# Reading the interface: a nanobody against UPF0738 protein BpOF4_01860

The target is UPF0738 protein BpOF4_01860, or possibly one domain of it.

Target sequence: MKKLNVLEITKNSEGYAAACEHTFTQDEIKGIKAGERMLVDSDGLALIYIIEDDEQFYYVSFGQNTWPMLDEAYKTETPLILEFDSNHTLELVQLHAELDFLLENIEGNSNYGEELETAVCEVFKKTV

Its binding site combines largely hydrophobic strands with neighbouring helices and loops rich in polar residues. The binder is a 125-residue nanobody with three recognition loops, CDR1 to CDR3.

Starting binder: QVQLVETGGGLVQAGGSLRLSCAASGRTFPLYNIAWFRQAPGTEREFVALIGPFGNTNYADSVKGRFVISRDNDKNMAYLQMNSLKSEDTAIYYCGALRSFPVKGGVPVSQVDYWGQGTQVTVSS

Predicted structure:
Amino acid sequence: MKKLNVLEITKNSEGYAAACEHTFTQDEIKGIKAGERMLVDSDGLALIYIIEDDEQFYYVSFGQNTWPMLDEAYKTETPLILEFDSNHTLELVQLHAELDFLLENIEGNSNYGEELETAVCEVFKKTV
Amino acid sequence: QVQLVETGGGLVQAGGSLRLSCAASGRTFPLYNIAWFRQAPGTEREFVALIGPFGNTNYADSVKGRFVISRDNDKNMAYLQMNSLKSEDTAIYYCGALRSFPVKGGVPVSQVDYWGQGTQVTVSS
Repeated sequence: MKKLNVLEITKNSEGYAAACEHTFTQDEIKGIKAGERMLVDSDGLALIYIIEDDEQFYYVSFGQNTWPMLDEAYKTETPLILEFDSNHTLELVQLHAELDFLLENIEGNSNYGEELETAVCEVFKKTV
Repeated sequence: QVQLVETGGGLVQAGGSLRLSCAASGRTFPLYNIAWFRQAPGTEREFVALIGPFGNTNYADSVKGRFVISRDNDKNMAYLQMNSLKSEDTAIYYCGALRSFPVKGGVPVSQVDYWGQGTQVTVSS
């Protein structure tokens, strides 16, 4: 499985936690590391965080329903933690810097598509 | 971290076709946008085509409908299929890897993180 959909982001006393769908075994989770890189999925209207093991990359997909909480974590510079289950988590390091780069690149850039640009601006940046 | 090598250039008659390949080294190739640029003698390097990690594409107006960009992330390859070639397509063609899409209507070469060495395409009448 290459894509992990984030179901929701919740705020708790330790920061923000992202719950995701996955089919990893416990041994596979041990080998997963934060990739420190974000991408845009224009057609899927999603922001992607890369995680990896020694063999491949996996795509953690932040769909539009997760963007309000993602923006809150971004603007407060609070860590976002990917939760595989109650005992296995991964901090998404460099998320704030990578998201900042994406948001700057999307602004005014119709090559991402008008639908994505508009949706991003409505949540992450105020429309004047 | 990414090294790029273009192949498939050569001499071709106007109206003909040619397929360029861009072979990449480095495990991060699937994470990059891949673009083809070209440069004719005495001109600036100009944008030709772009493909994202998820397969979305953009083309310069001068090549729309004639050129097709594609990629194979499993093989670390990108391709440019060039059809209905014209003499004005004569140039050195470069593949590049970049984190962001070029701005529509402009092709800032400064956004490319890694360049290949280029391959010559010559279209004769």

All structures and changes in binding described here are computed predictions, and none has been measured. Each mutant carries one or more swaps and is compared with the working design, the best binder so far. Numbering is sequential along each chain, with no antibody scheme applied.

## K104->H

Binder K104, in CDR3, only grazes target N109, S110 and N111. Is histidine here bad news for binding?

Prediction: No, the news is neutral, and K104 stays. The histidine's backbone hydrogen-bonds to target N111, but this apparently adds little.

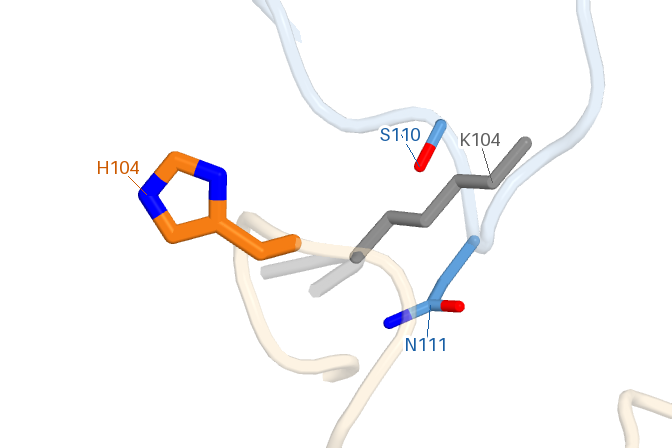
K104->H beside target S110 and N111, with the old side chain gray, the new one orange and target residues blue. Here and below, any dashes link polar atoms that lie close in one sampled model; some don't hold up in repeat predictions, and the text doesn't count them.

## L31->I and N58->Y

Binder L31 (CDR1) rests on target I50 and F57, while binder N58 (CDR2) hydrogen-bonds to target N111. True or false: these swaps would impair recognition.

Prediction: Probably true, so the working design stands. Isoleucine keeps both of leucine's partners, while tyrosine lies against N111 without the hydrogen bond. That loss may matter, though the pair cannot be separated here.

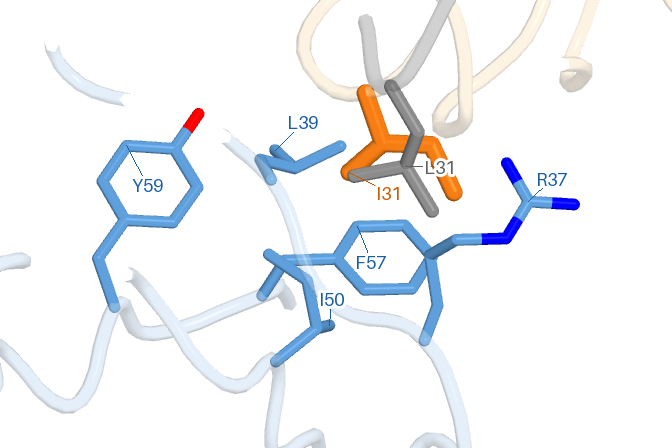
L31->I with target L39, I50, F57 and Y59.

## R27->V and P102->N

Binder R27 (CDR1) forms a salt bridge with target E52, hydrogen-bonds to the D53 backbone and leans on F57. The backbone of binder P102 (CDR3) hydrogen-bonds to target N111. Do these swaps weaken binding?

Prediction: Yes, they are expected to, and both are dropped. The mutant cannot be placed reliably on the target, so its contacts are unknown. Valine cannot form a salt bridge and asparagine may loosen the loop, so either could be responsible.

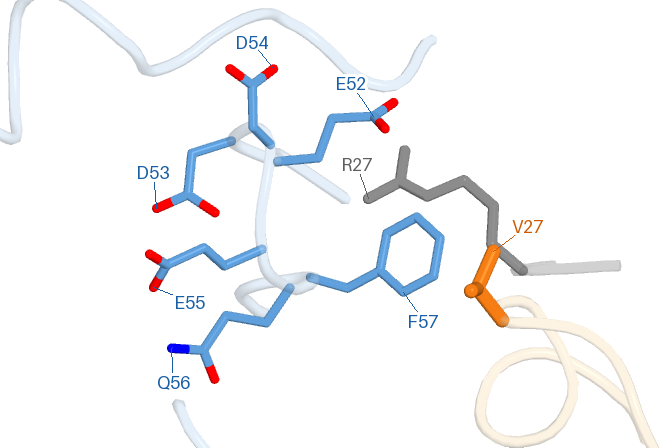
R27->V with target residues E52 through F57.

## F101->I

Binder F101 (CDR3) touches target N111, and its backbone hydrogen-bonds to target N109. Is the isoleucine mutant a tighter or a looser binder than the working design?

Prediction: Neither; modelled affinity is about the same, and the swap is not kept. Isoleucine touches target N111 and Y112 but lacks the hydrogen bond, perhaps an even trade.

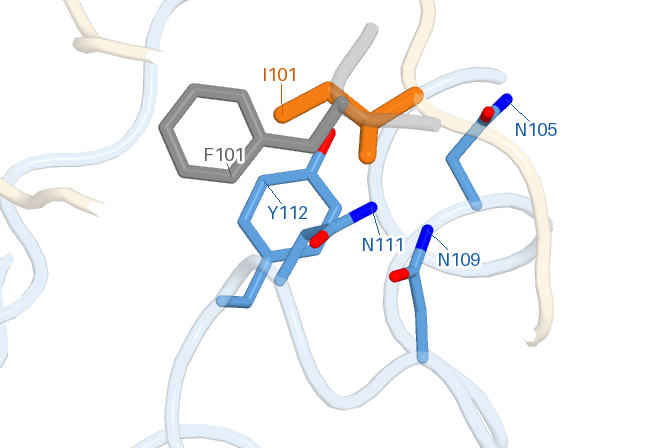
F101->I with target N105, N109, N111 and Y112.

## Y32->P

Binder Y32 (CDR1) makes only glancing contact with target R37. How does proline rate as a modification?

Prediction: Harmful to computed binding, so Y32 remains. No dependable bound arrangement emerges. So faint a contact hardly explains the loss; proline, which restricts the backbone and lacks an amide hydrogen, may distort CDR1.

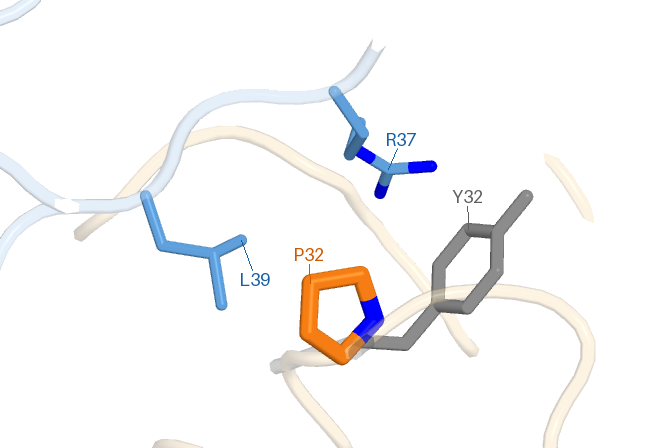
Y32->P, laid onto the earlier design's pose, with target R37 and L39.

## G52->L and F101->Y

Binder G52 (CDR2) has no lasting contact with the target, while binder F101 meets target N109 and N111. You need a binder at least as good as the working design. Does this mutant clear that bar?

Prediction: Yes, it is predicted to surpass it, and becomes the working design. Leucine settles against target Y112. Tyrosine hydrogen-bonds to the target's M38 backbone and nestles against its F101, L102, N105 and Y112. Binder L50 and N56 gain contacts with target N111 and S42, respectively, and binder R99 gains a backbone hydrogen bond with target R37. Leucine plausibly fills empty space while the new hydroxyl anchors the ring, but neither swap can be credited alone.

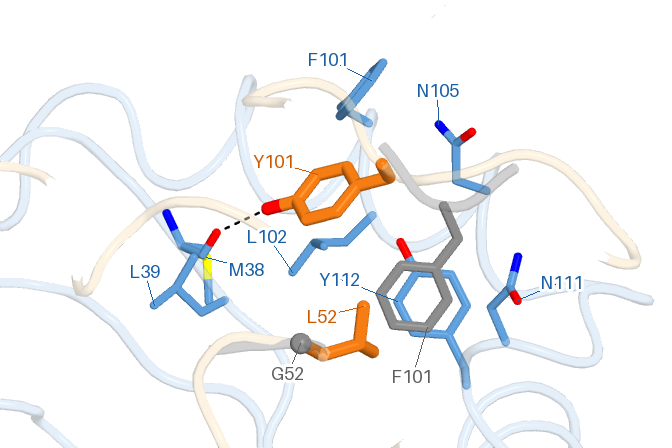
G52->L and F101->Y, with the old binder laid onto the new pose, among target M38, F101, L102, N105 and Y112.

## P53->F

Binder P53 (CDR2) sits against target L39. Does phenylalanine spell trouble for binding?

Prediction: Yes, modelled binding suffers badly, and P53 stays. The ring reaches target L39 and V40, but neighbouring binder F54 loses its contact with L39. Proline may shape the turn that positions F54.

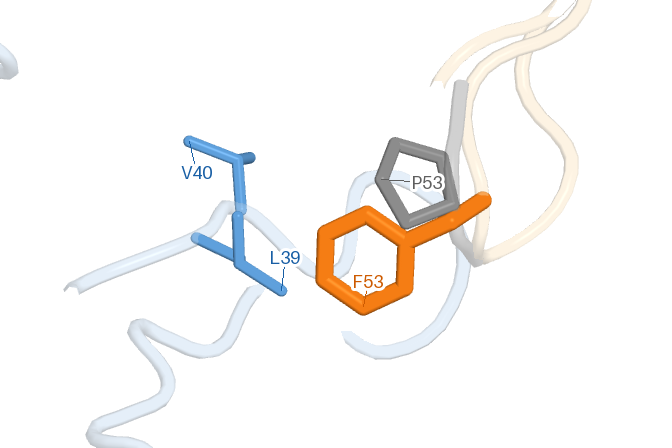
P53->F with target L39 and V40.

## P102->F

Binder P102 now touches target N111 and makes a backbone hydrogen bond to target N109. True or false: phenylalanine would impair recognition.

Prediction: False; computed recognition holds steady, and the working design is unchanged. Phenylalanine merely brushes target N105. Binder Y101 gains a backbone hydrogen bond to N105 while binder R99 loses its own to target R37, so gains and losses may cancel.

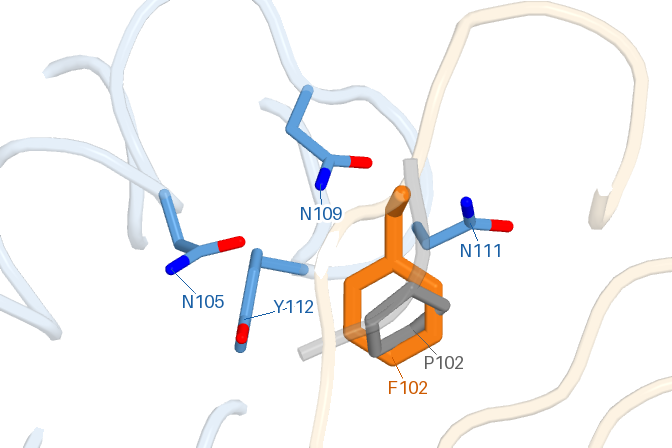
P102->F with target N105, N109, N111 and Y112.

## L50->I

Binder L50 (CDR2) lies against target N111. Does its isomer, isoleucine, weaken binding?

Prediction: No, modelled binding looks unaffected, and L50 is retained. Isoleucine scarcely reaches N111, but binder N56 gains contact with target Y112 and binder N58 hydrogen-bonds to target S110, possibly compensating.

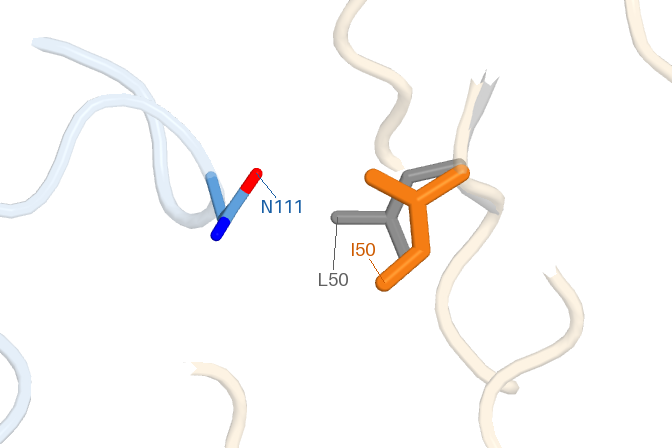
L50->I with target N111.

## N58->I

Binder N58 still hydrogen-bonds to target N111. Relative to the working design, does the isoleucine mutant bind more tightly or more loosely?

Prediction: More loosely in the model, so N58 stays. Isoleucine touches N111, but its side chain cannot hydrogen-bond. Tyrosine also lost this bond, which suggests that contact alone is a poor substitute for a well-placed amide.

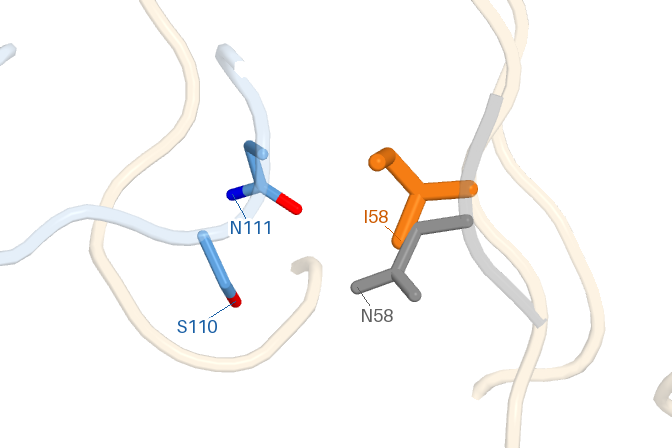
N58->I with target S110 and N111.

## L31->F and L50->I

Binder L31 rests on target I50 and F57, with a backbone hydrogen bond to target R37. Binder L50 touches target N111. How would you rate this pair of swaps?

Prediction: Harmful to expected binding, and neither is kept. Phenylalanine contacts target R37, I50 and F57 without the hydrogen bond, and isoleucine hardly meets N111. Binder R99 trades its backbone bond to target R37 for a salt bridge with E98, binder Y101 loses its bond to target M38, and binder P102 leaves N111. Since L50->I alone is neutral, the bulkier ring is the likelier cause, perhaps by shifting how the binder sits.

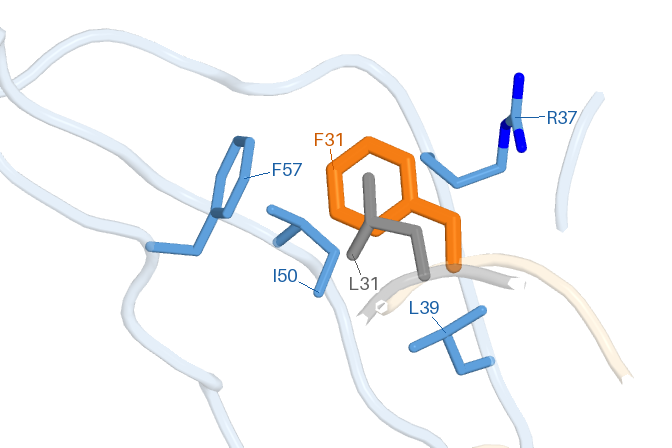
L31->F with target R37, L39, I50 and F57.

## V103->E

Binder V103 (CDR3) hydrogen-bonds through its backbone to target N111. If you need to at least match the working design, does the glutamate mutant qualify?

Prediction: Yes, its predicted binding is stronger, and it becomes the working design. Glutamate keeps the backbone bond, while binder N58 gains a hydrogen bond to target S110 and binder P102 meets target Y112. The new charge has no evident partner, so its own contacts do not explain the gain.

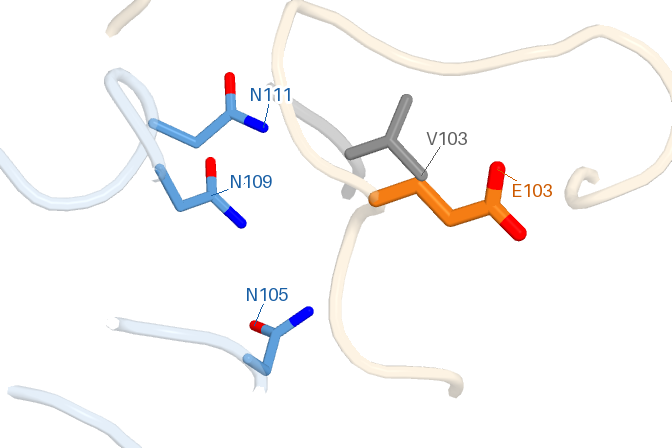
V103->E with target N105, N109 and N111.

## N56->H

Binder N56 (CDR2) touches target S42 and Y112 and hydrogen-bonds to the N111 backbone. Is histidine bad news for binding?

Prediction: No, good news: computed binding rises, and H56 joins the working design. It keeps the S42 and Y112 contacts, adds target G113, and exchanges the N111 bond for hydrogen bonds to target D43 and the G113 backbone. The larger polar ring seems suited to bridging these two stretches of the target.

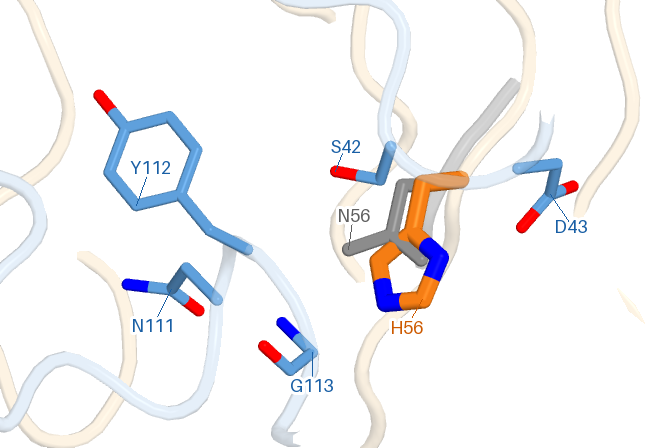
N56->H with target S42, D43, N111, Y112 and G113.

## R27->K and L31->F

Binder R27 engages target E52, D53 and F57, and binder L31 lies on target I50 and F57. True or false: these swaps would impair recognition.

Prediction: True, modelled recognition is severely impaired, and both are discarded. Lysine, though still positive, keeps only the F57 contact. Phenylalanine spreads over target L39, I50, F57 and Y59. CDR3 gains some contacts, but binder L52, H56 and N58 each lose one. Arginine's broad bonding group and leucine's smaller size may both matter; their shares are unresolved.

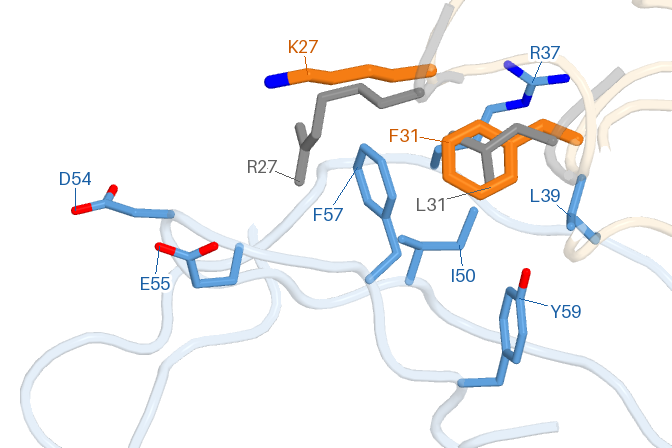
R27->K and L31->F with target L39, I50, F57 and Y59.

## P53->I

Binder P53 still rests on target L39. Does isoleucine weaken binding?

Prediction: Yes, predicted binding falls sharply, so proline remains. Isoleucine touches L39, binder P30 gains a backbone hydrogen bond to target Y59, and binder Y101 meets target M38. Yet binder F54 again loses L39, supporting the idea that proline's backbone shape matters more than hydrophobic bulk.

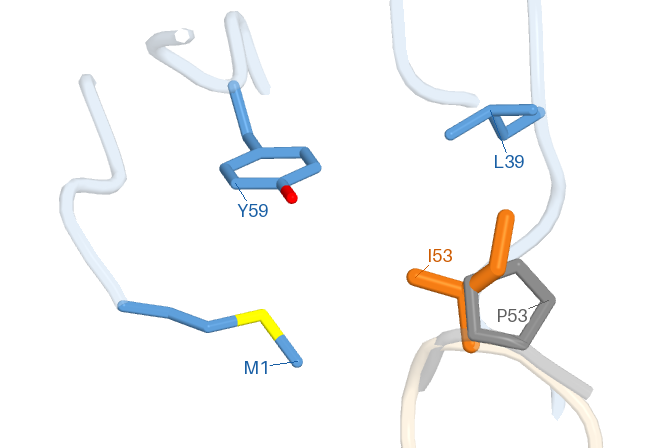
P53->I with target M1, L39 and Y59.

## L50->F and Y101->L

Binder L50 touches target N111. Binder Y101 hydrogen-bonds to target E98 and the M38 backbone, and lies against target F101, L102 and N105. Is this mutant a tighter or a looser binder?

Prediction: Looser, as computed, and the working design stands. Phenylalanine keeps the N111 contact, but leucine touches only target Y112, and binder H56 and P102 also lose contacts. Removing tyrosine's ring and hydroxyl is a plausible cause, though L50->F may contribute.

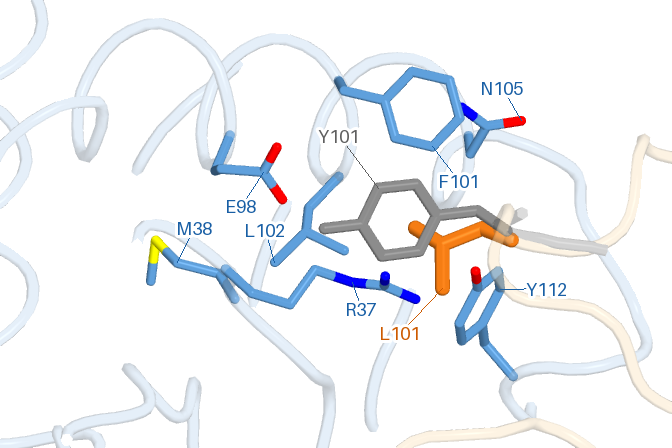
Y101->L with target M38, E98, F101, L102, N105 and Y112.

## The final design and what the target favors

The best design carries G52->L, N56->H, F101->Y and V103->E. It is predicted to bind far better than the start, with a confidently modelled interface.

Final binder: QVQLVETGGGLVQAGGSLRLSCAASGRTFPLYNIAWFRQAPGTEREFVALILPFGHTNYADSVKGRFVISRDNDKNMAYLQMNSLKSEDTAIYYCGALRSYPEKGGVPVSQVDYWGQGTQVTVSS

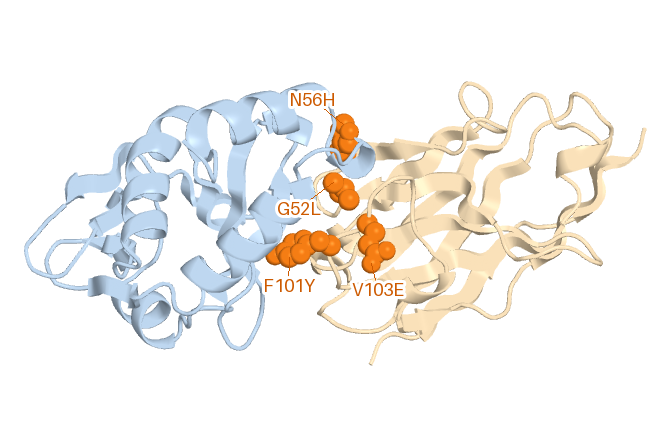
The final complex, with the target pale blue, the binder pale orange and the side chains that differ from the start as orange spheres.

Against the target's hydrophobic strands, the predictions favor fit over bulk: a medium aliphatic side chain at binder position 31, and proline at 53 beside the broadly contacting, untested F54. At the edge of this patch, they favor keeping binder R27 paired with target E52.

Around target N111 and Y112, they favor a polar ring at binder position 56 that also reaches target D43, a hydrogen-bonding amide at 58, and glutamate at 103. Binder L52 and Y101 are favored as a pair, with leucine on target Y112 and tyrosine linking target M38 to the helix bearing E98.

Binder positions 50, 102 and 104 each tolerate the swap tried there alone. The predictions argue against replacing binder P53, or placing phenylalanine at 31, proline at 32 or a purely hydrophobic side chain at 58.